# Shaping an antibody interface against an LSM domain protein

The starting design was an antibody Fv directed at an LSM domain-containing protein from Paenibacillus. All structures and binding effects here were computed and would need confirming by experiment.

Target sequence: MNFRDMIRGFLGSEVEVLTGNDYLDGTLISIDETTLVLQIPPIIYGPPGDVAVIPLSSVELVRVLAA

Starting design: VH: QVQLVQSGAEVKKPGASVKVSCKASGYTFDPGLIHWVRQAPGQGLEWMGWIHPVFRRANYAQKVQGRVTMTADTSTSTAYMDLRSLRSDDTAVYYCARRPLGGVVDVWGQGTTVTVSS VL: DIVMTQTPLSLSVTPGQPASISCKSSQSLLNEYGRTLLYWYLQKPGQPPQLLIYEVSNRYSGVPDRFSGSGSGTDFTLKISRVEAEDVGIYYCMQSIRNRLTFGQGTKVEIK

This is the structural model for those sequences.
Amino acid sequence: MNFRDMIRGFLGSEVEVLTGNDYLDGTLISIDETTLVLQIPPIIYGPPGDVAVIPLSSVELVRVLAA
Amino acid sequence: QVQLVQSGAEVKKPGASVKVSCKASGYTFDPGLIHWVRQAPGQGLEWMGWIHPVFRRANYAQKVQGRVTMTADTSTSTAYMDLRSLRSDDTAVYYCARRPLGGVVDVWGQGTTVTVSS
Amino acid sequence: DIVMTQTPLSLSVTPGQPASISCKSSQSLLNEYGRTLLYWYLQKPGQPPQLLIYEVSNRYSGVPDRFSGSGSGTDFTLKISRVEAEDVGIYYCMQSIRNRLTFGQGTKVEIK
């Protein structure tokens, strides 16, 4: 089972993603051949964030948060 | 409420090291990142770096690269900043601040005064 | 790193009068995900910094509506419509592109 197939099992989960230069968190809403897409959640009283489209090649670590 | 409680004030000689602790408590399972920021007397805020407590990965400001190590112990919800080879211009109040899920640096510790004098 | 430049560095304001603080960044603060990562903090005497405004114009919880933020790209402004005694302290703009934080020099606000 490759990394993409493993992560696809967690669609809809809140995740943290570490890239080489950055760190993001959000809801995993899709994954395809080359990208992983997060919905960035709103901060307290703030508007919902945009989606983050992250190249799979840049992903170093993903942590799935428990519901 | 999420709170960050830091260790007490330190007085050090040049060349020594200091290790400041920052204990997180509150509502969330994990803070996303813990940032460290310092403020020399009468000066502005200077970012030192961040640690991700679970990934155990850190990112440091260039000015302190090579002299600082940031660590965390998830079992005690405590982050640490260890600054080595202290100089007089390291005299500052050292703050931890969390960047939780959602991406805003919102909660700061009370600060730890570190004084470096000969 | 992204340099943040505040003007003025000091303000002396008659109570009830407005105040305005400018912050300029050396690079655009619009990230690749469509968010503009500019924040304002107030550090009251003897206290740690406290968040006022996140992402240019959004007031943090409990922040009075006399505080407002605006701007885009590299040019940002914090306004206080009516300065009160509790507003004294040092105001900092901050950017968080790639989670590498840099702060403006600070603007000290005093009541005259």
């Amino acid at each position: 089972m490759n990394f993409r197939d493993m992560i696809r099992g967690f669609l809809g989960s809140e995740v943290e993603v570490l890239t080489g230069n950055d760190y993001l968190d959000g809801t995993l809403i899709s994954i395809d051949e080359t990208t992983l897409v997060l919905q960035i959640p709103p901060i307290i009283y703030g508007p919902p964030g945009d989606v983050a489209v992250i190249p799979l090649s840049s992903v170093e670590l993903v942590r799935v948060l428990a519901a | 409420q999420v709170q960050l409680v830091q260790s007490g004030a330190e007085v050090k000689k040049p060349g020594a090291s200091v290790k400041v602790s920052c204990k997180a408590s509150g509502y969330t399972f994990d803070p996303g990142l813990i940032h460290w920021v310092r403020q020399a007397p009468g000066q502005g805020l200077e970012w030192m770096g961040w640690i991700h407590p679970v990934f155990r990965r850190a990112n440091y400001a260039q000015k302190v690269q090579g002299r600082v190590t940031m660590t965390a112990d998830t079992s005690t919800s405590t982050a640490y900043m260890d600054l080595r080879s202290l100089r007089s211009d390291d005299t500052a109040v050292y703050y931890c601040a969390r960047r939780p899920l959602g991406g805003v640096v919102d909660v700061w510790g009370q600060g730890t005064t570190v004084t470096v004098s000969s | 790193d992204i340099v943040m430049t505040q003007t003025p560095l000091s303000l002396s304001v008659t109570p009830g009068q407005p105040a305005s603080i400018s912050c300029k960044s050396s690079q655009s603060l619009l990230n690749e995900y469509g968010r503009t990562l500019l924040y304002w903090y107030l550090q009251k005497p003897g206290q740690p910094p406290q968040l006022l405004i996140y992402e240019v114009s959004n007031r943090y919880s409990g922040v009075p509506d006399r505080f407002s933020g605006s701007g885009s790209g590299t040019d940002f402004t914090l306004k206080i419509s009516r300065v009160e005694a509790e507003d004294v302290g040092i105001y900092y703009c901050m950017q968080s592109i790639r989670n590498r934080l840099t702060f403006g020099q600070g603007t000290k606000v005093e009541i005259k």

Residues are numbered sequentially along each chain. The heavy-chain loops lay across the target's strands, where Asp30, Arg57 and Arg99 formed salt bridges with target Arg63, Glu60 and Asp25, respectively. Heavy-chain Leu33 and His52 rested against target Tyr23, and light-chain CDR-L3 met the adjoining loop at target Asp22.

## 1. Heavy-chain His52→Arg and light-chain Tyr54→Arg

Together, these mutations sharply lowered predicted affinity. Heavy-chain His52 had hydrogen-bonded to target Glu16 beside Tyr23, while light-chain Tyr54 had touched target Ile43. The candidate could not be placed reliably, and neither long, charged replacement could be blamed individually.

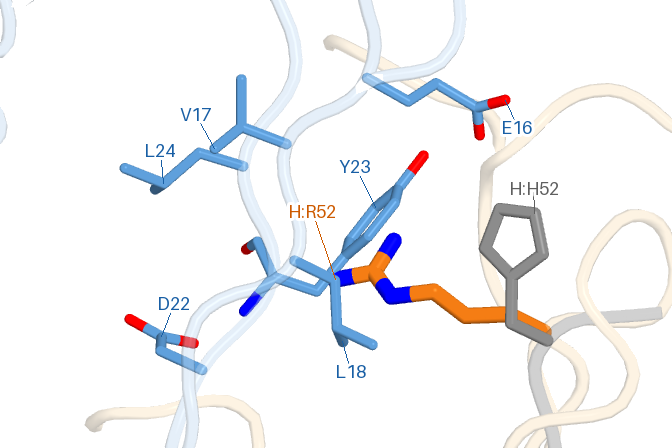
Heavy-chain His52→Arg overlaid on the earlier pose, with the old side chain gray, the new one orange and target residues including Glu16 and Tyr23 blue. Dashes in these pictures mark polar contacts in a single prediction; some don't hold up in repeat predictions, and the text doesn't count them.

## 2. Light-chain Asn99→Trp

The outcome of Asn99→Trp was no real change in predicted binding. Asparagine had hydrogen-bonded to target Asp22 and the Tyr23 backbone. Tryptophan kept only the backbone bond but leaned on Tyr23, which lost contact with heavy-chain Arg99. Light-chain Glu32 also came near the like-charged target Asp22. The new packing may have just offset these costs.

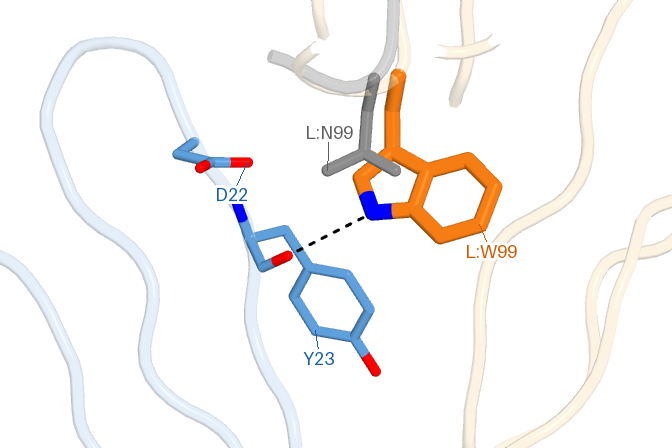
Light-chain Asn99→Trp beside target Asp22 and Tyr23.

## 3. Heavy-chain Phe55→Tyr

Phe55→Tyr weakened modelled binding. This CDR-H2 phenylalanine had covered target Glu16, Leu18, Leu61, Val62 and Arg63; tyrosine let go of Glu16 and Val62. Its hydroxyl probably suited this partly hydrophobic patch poorly, and new heavy-chain contacts with target Thr19, Asp22 and Tyr23 did not compensate.

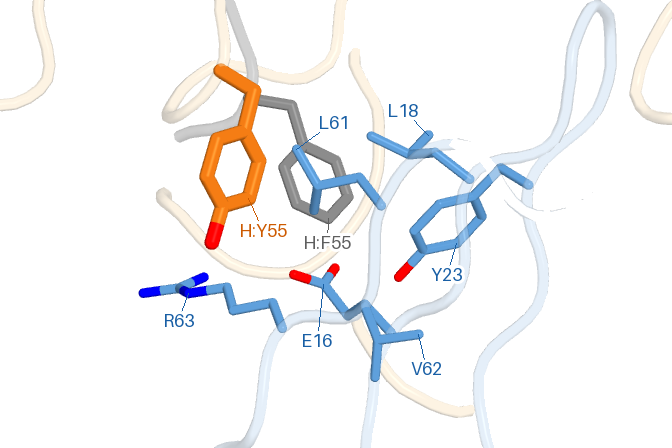
Heavy-chain Phe55→Tyr among target Glu16, Leu18, Leu61, Val62 and Arg63.

## 4. Heavy-chain His52→Met

The takeaway for His52→Met was that predicted binding deteriorated severely, leaving no dependable pose. Methionine offered neither a ring to set against target Tyr23 nor a side-chain hydrogen-bond donor for Glu16, and either absence could have mattered.

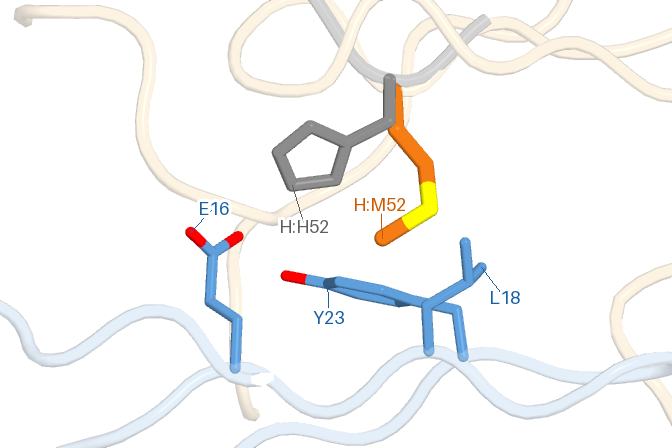
Heavy-chain His52→Met overlaid on the earlier pose, near target Glu16, Leu18 and Tyr23.

## 5. Heavy-chain Gly32→Ile

Gly32→Ile lowered this binder's computed affinity. The CDR-H1 glycine had grazed target Glu16 and Tyr23. Isoleucine only brushed Glu16, which lost its contact with heavy-chain Leu101. A branched side chain may have disturbed the fit of the neighbouring loops.

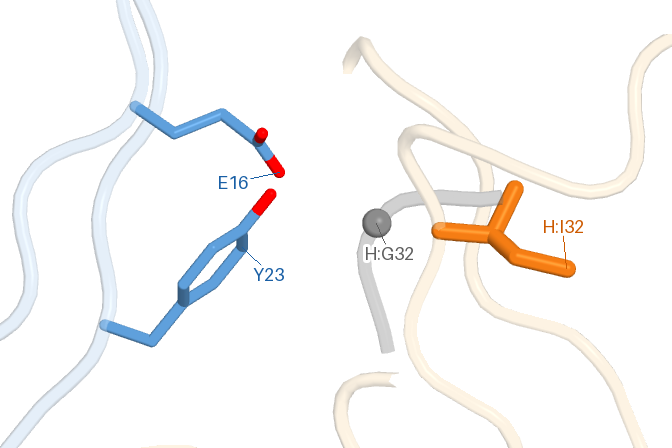
Heavy-chain Gly32→Ile near target Glu16 and Tyr23.

## 6. Light-chain Asn99→Leu

The result of Asn99→Leu was a predicted loss of binding. Leucine lay against target Tyr23 but made neither of asparagine's hydrogen bonds. Heavy-chain Arg99 also parted from target Tyr23, and light-chain Arg98 from target Asp22. Since the tolerated tryptophan had kept the bond to the Tyr23 backbone, that bond may have been the more useful one.

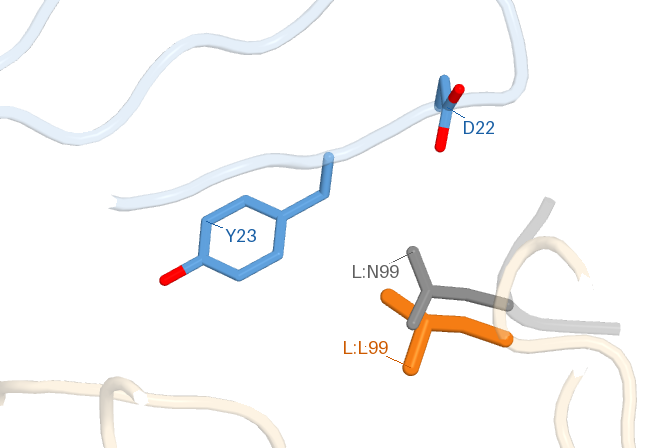
Light-chain Asn99→Leu beside target Asp22 and Tyr23.

## 7. Heavy-chain His52→Phe

His52→Phe greatly weakened predicted binding, and the complex could not be modelled with confidence. Phenylalanine preserved a ring but could not hydrogen-bond to target Glu16, suggesting that this site needed histidine's polarity, its smaller size or both.

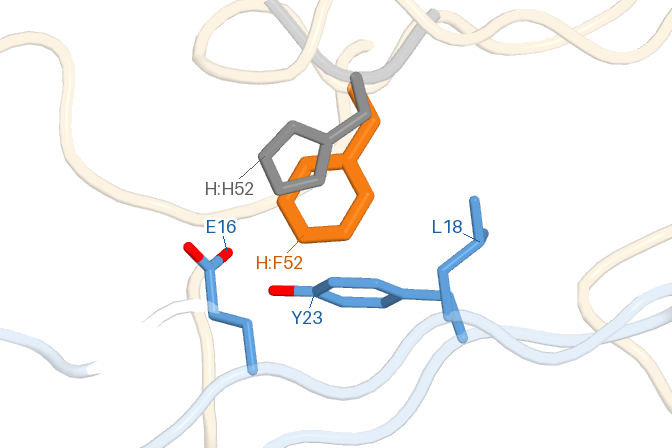
Heavy-chain His52→Phe overlaid on the earlier pose, near target Glu16, Leu18 and Tyr23.

## 8. Light-chain Gly34→Asp

With Gly34→Asp, computed binding held roughly steady. This CDR-L1 glycine had skimmed target Asp50, so aspartate brought two negative charges close together. Exposure to water at the interface's edge might have softened the repulsion.

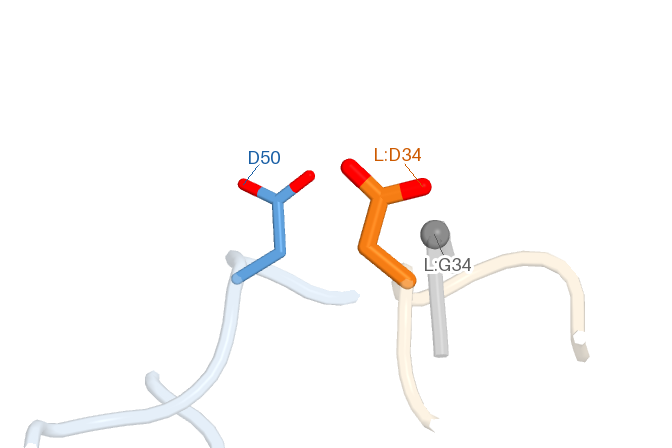
Light-chain Gly34→Asp near target Asp50.

## 9. Heavy-chain Leu33→Asp and light-chain Gly34→Asn

This pair cut predicted affinity steeply and gave no trustworthy pose. Heavy-chain Leu33 had pressed against target Tyr23, whereas light-chain Gly34 had scarcely reached target Asp50. Trading hydrophobic packing for a charge was a plausible cause, although neither mutation was tested alone.

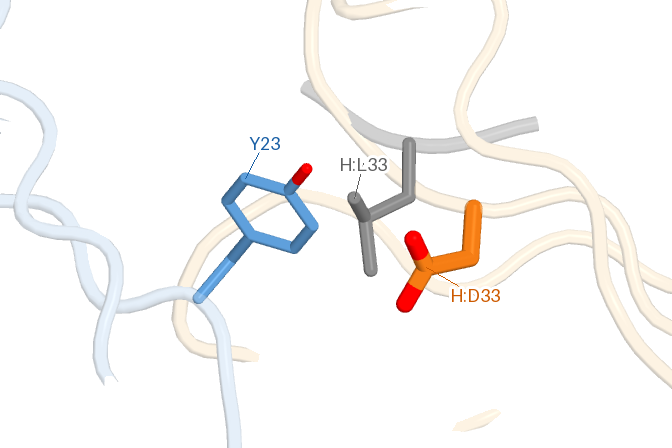
Heavy-chain Leu33→Asp beside target Tyr23.

## 10. Heavy-chain Gly102→Arg and light-chain Arg98→Asn

The outcome was little change in modelled binding. In heavy-chain CDR-H3, Arg102 kept glycine's backbone hydrogen bond to target Asp25, adding a salt bridge to Glu14 and packing against Glu14 and Pro41. Light-chain Asn98 touched target Asp22, as arginine had. The contacts did not explain why these additions brought no gain.

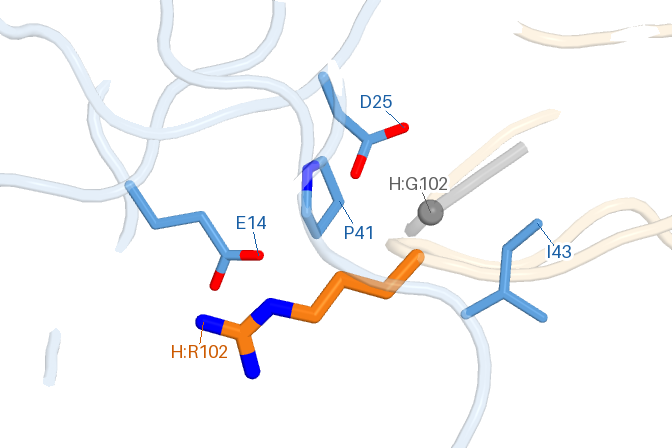
Heavy-chain Gly102→Arg with target Glu14, Asp25, Pro41 and Ile43.

## 11. Heavy-chain Gly32→Trp and Val54→Glu

These mutations drastically weakened predicted binding. Heavy-chain Gly32 had sat near target Glu16 and Tyr23, and Val54 had rested on target Arg63. Glutamate could in principle have paired with that arginine, but no reliable pose emerged. Crowding by tryptophan was one possible cause, which the double mutation could not isolate.

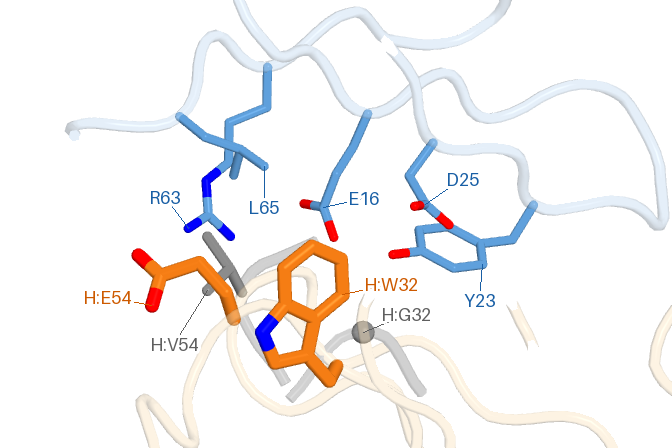
Heavy-chain Gly32→Trp and Val54→Glu near target Glu16, Tyr23 and Arg63.

## 12. Heavy-chain Arg57→Tyr

The takeaway for Arg57→Tyr was that computed binding deteriorated. Tyrosine kept this CDR-H2 position against target Leu18 but replaced the Glu60 salt bridge with a hydrogen bond, and heavy-chain Phe55 lost target Val62. The positive charge probably mattered. The starting design was still the running best.

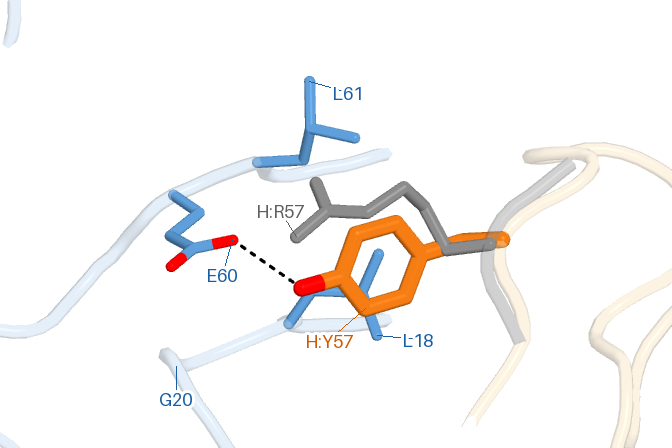
Heavy-chain Arg57→Tyr near target Leu18 and Glu60.

## 13. Heavy-chain Gly102→Arg and light-chain Arg98→His

This pair raised predicted affinity, and both mutations entered the running best. Heavy-chain Arg102 again formed a salt bridge with target Glu14, touched Pro41 and kept the backbone bond to Asp25. Light-chain His98 retained the packing against target Asp22 and added a hydrogen bond to it. Only this residue differed from candidate 10, so histidine outperformed asparagine, perhaps through that bond. The separate contribution of Arg102 remained unknown.

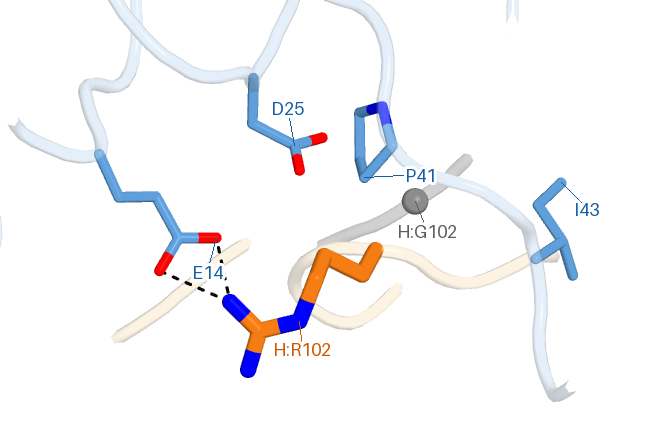
Heavy-chain Gly102→Arg among target Glu14, Asp25, Pro41 and Ile43.

## 14. Heavy-chain Gly32→Glu

The result of Gly32→Glu was a loss of modelled binding. In the running best, glycine's backbone hydrogen-bonded to target Glu16; glutamate found no stable partner. Heavy-chain Pro31 gained contact with target Glu16, but heavy-chain Phe55 lost target Val62, and heavy-chain Arg102 its bond to target Asp25. As with isoleucine, adding a side chain seemed to unsettle nearby loops.

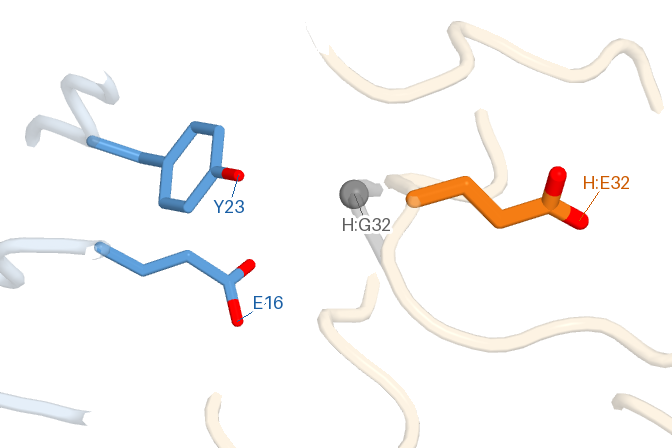
Heavy-chain Gly32→Glu near target Glu16 and Tyr23.

## 15. Heavy-chain Phe55→Tyr and light-chain His98→Arg

These mutations severely weakened predicted binding, leaving the pose uncertain. They altered the ring covering target Leu18 and Leu61 and removed the histidine bonded to target Asp22. Tyrosine had already been unfavorable in candidate 3, but its share of this loss could not be separated.

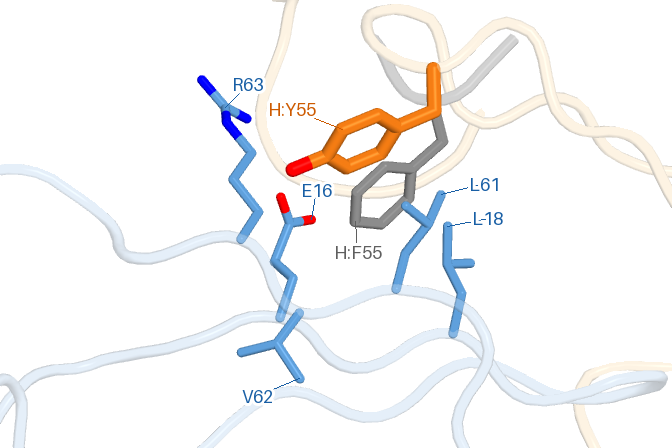
Heavy-chain Phe55→Tyr with target Glu16, Leu18, Leu61, Val62 and Arg63.

## 16. Light-chain Glu55→Ser

With Glu55→Ser, computed binding improved, and the mutation was carried forward. The CDR-L2 glutamate had only brushed target Ile43, and serine made no lasting contact. Elsewhere, new hydrogen bonds joined the heavy-chain Gly32 backbone to target Tyr23, and heavy-chain Asn59 to the side chain and backbone of target Asn21. The benefit was probably indirect, arising from a shifted fit or less negative charge facing an acidic target.

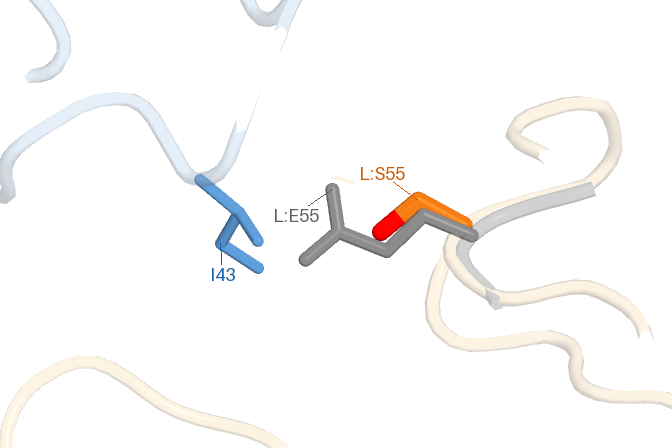
Light-chain Glu55→Ser near target Ile43.

## 17. Heavy-chain Val54→Tyr

Val54→Tyr raised predicted affinity and joined the running best. Both residues rested on target Arg63, but an aromatic ring may have offered arginine a broader surface and a cation–π interaction. Heavy-chain Leu101 gained contact with target Glu16, while heavy-chain Asn59 lost its bond to the target Asn21 backbone.

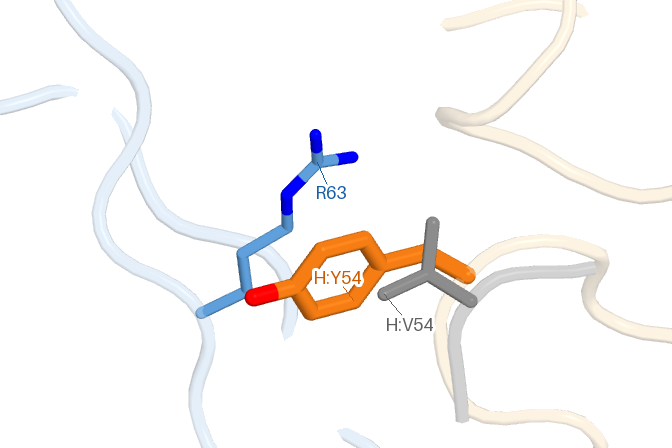
Heavy-chain Val54→Tyr beside target Arg63.

## 18. Heavy-chain Asn59→Thr

The outcome of Asn59→Thr was no appreciable change in predicted binding, and it was not kept. This CDR-H2 asparagine by then only grazed target Gly20 and Asn21, and threonine made no consistent contact, so there was apparently little to lose.

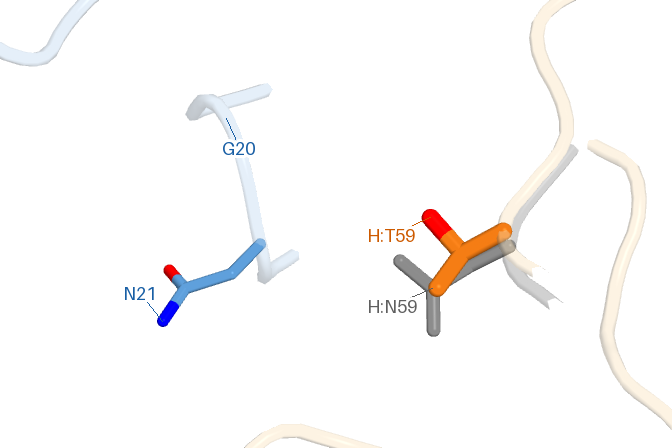
Heavy-chain Asn59→Thr near target Gly20 and Asn21.

## The final design and what the target favored

Candidate 17 was the overall best, with predicted binding far better than that of the starting design. It carried heavy-chain Val54→Tyr and Gly102→Arg, with light-chain Glu55→Ser and Arg98→His.

Final design: VH: QVQLVQSGAEVKKPGASVKVSCKASGYTFDPGLIHWVRQAPGQGLEWMGWIHPYFRRANYAQKVQGRVTMTADTSTSTAYMDLRSLRSDDTAVYYCARRPLRGVVDVWGQGTTVTVSS VL: DIVMTQTPLSLSVTPGQPASISCKSSQSLLNEYGRTLLYWYLQKPGQPPQLLIYSVSNRYSGVPDRFSGSGSGTDFTLKISRVEAEDVGIYYCMQSIHNRLTFGQGTKVEIK

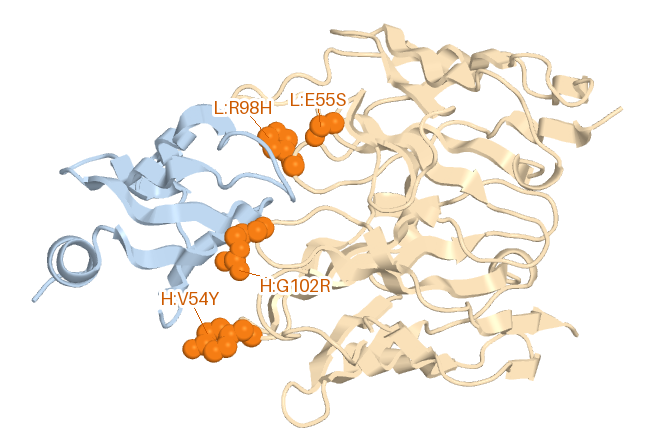
The final complex, with the target pale blue, the binder pale orange and side chains changed from the start as orange spheres.

At the centre, the predictions favored a closely fitted heavy-chain core: glycine at 32, hydrophobic Leu33 against target Tyr23, histidine at 52 for target Glu16 and Tyr23, and phenylalanine at 55 over target Leu18 and Leu61. Around it, the best model matched charges, with heavy-chain Arg57, Arg99 and Arg102 facing target Glu60, Asp25 and Glu14. Target Arg63 was met by acidic Asp30 and aromatic Tyr54 of the heavy chain.

On the light chain, the predictions favored hydrogen-bonding side chains at 98 and 99 for target Asp22 and the Tyr23 backbone, and serine over glutamate at 55. They argued against replacing heavy-chain His52, adding a side chain at heavy-chain 32 or a hydroxyl at heavy-chain 55, and giving up the salt bridge to target Glu60 or both hydrogen bonds of light-chain Asn99.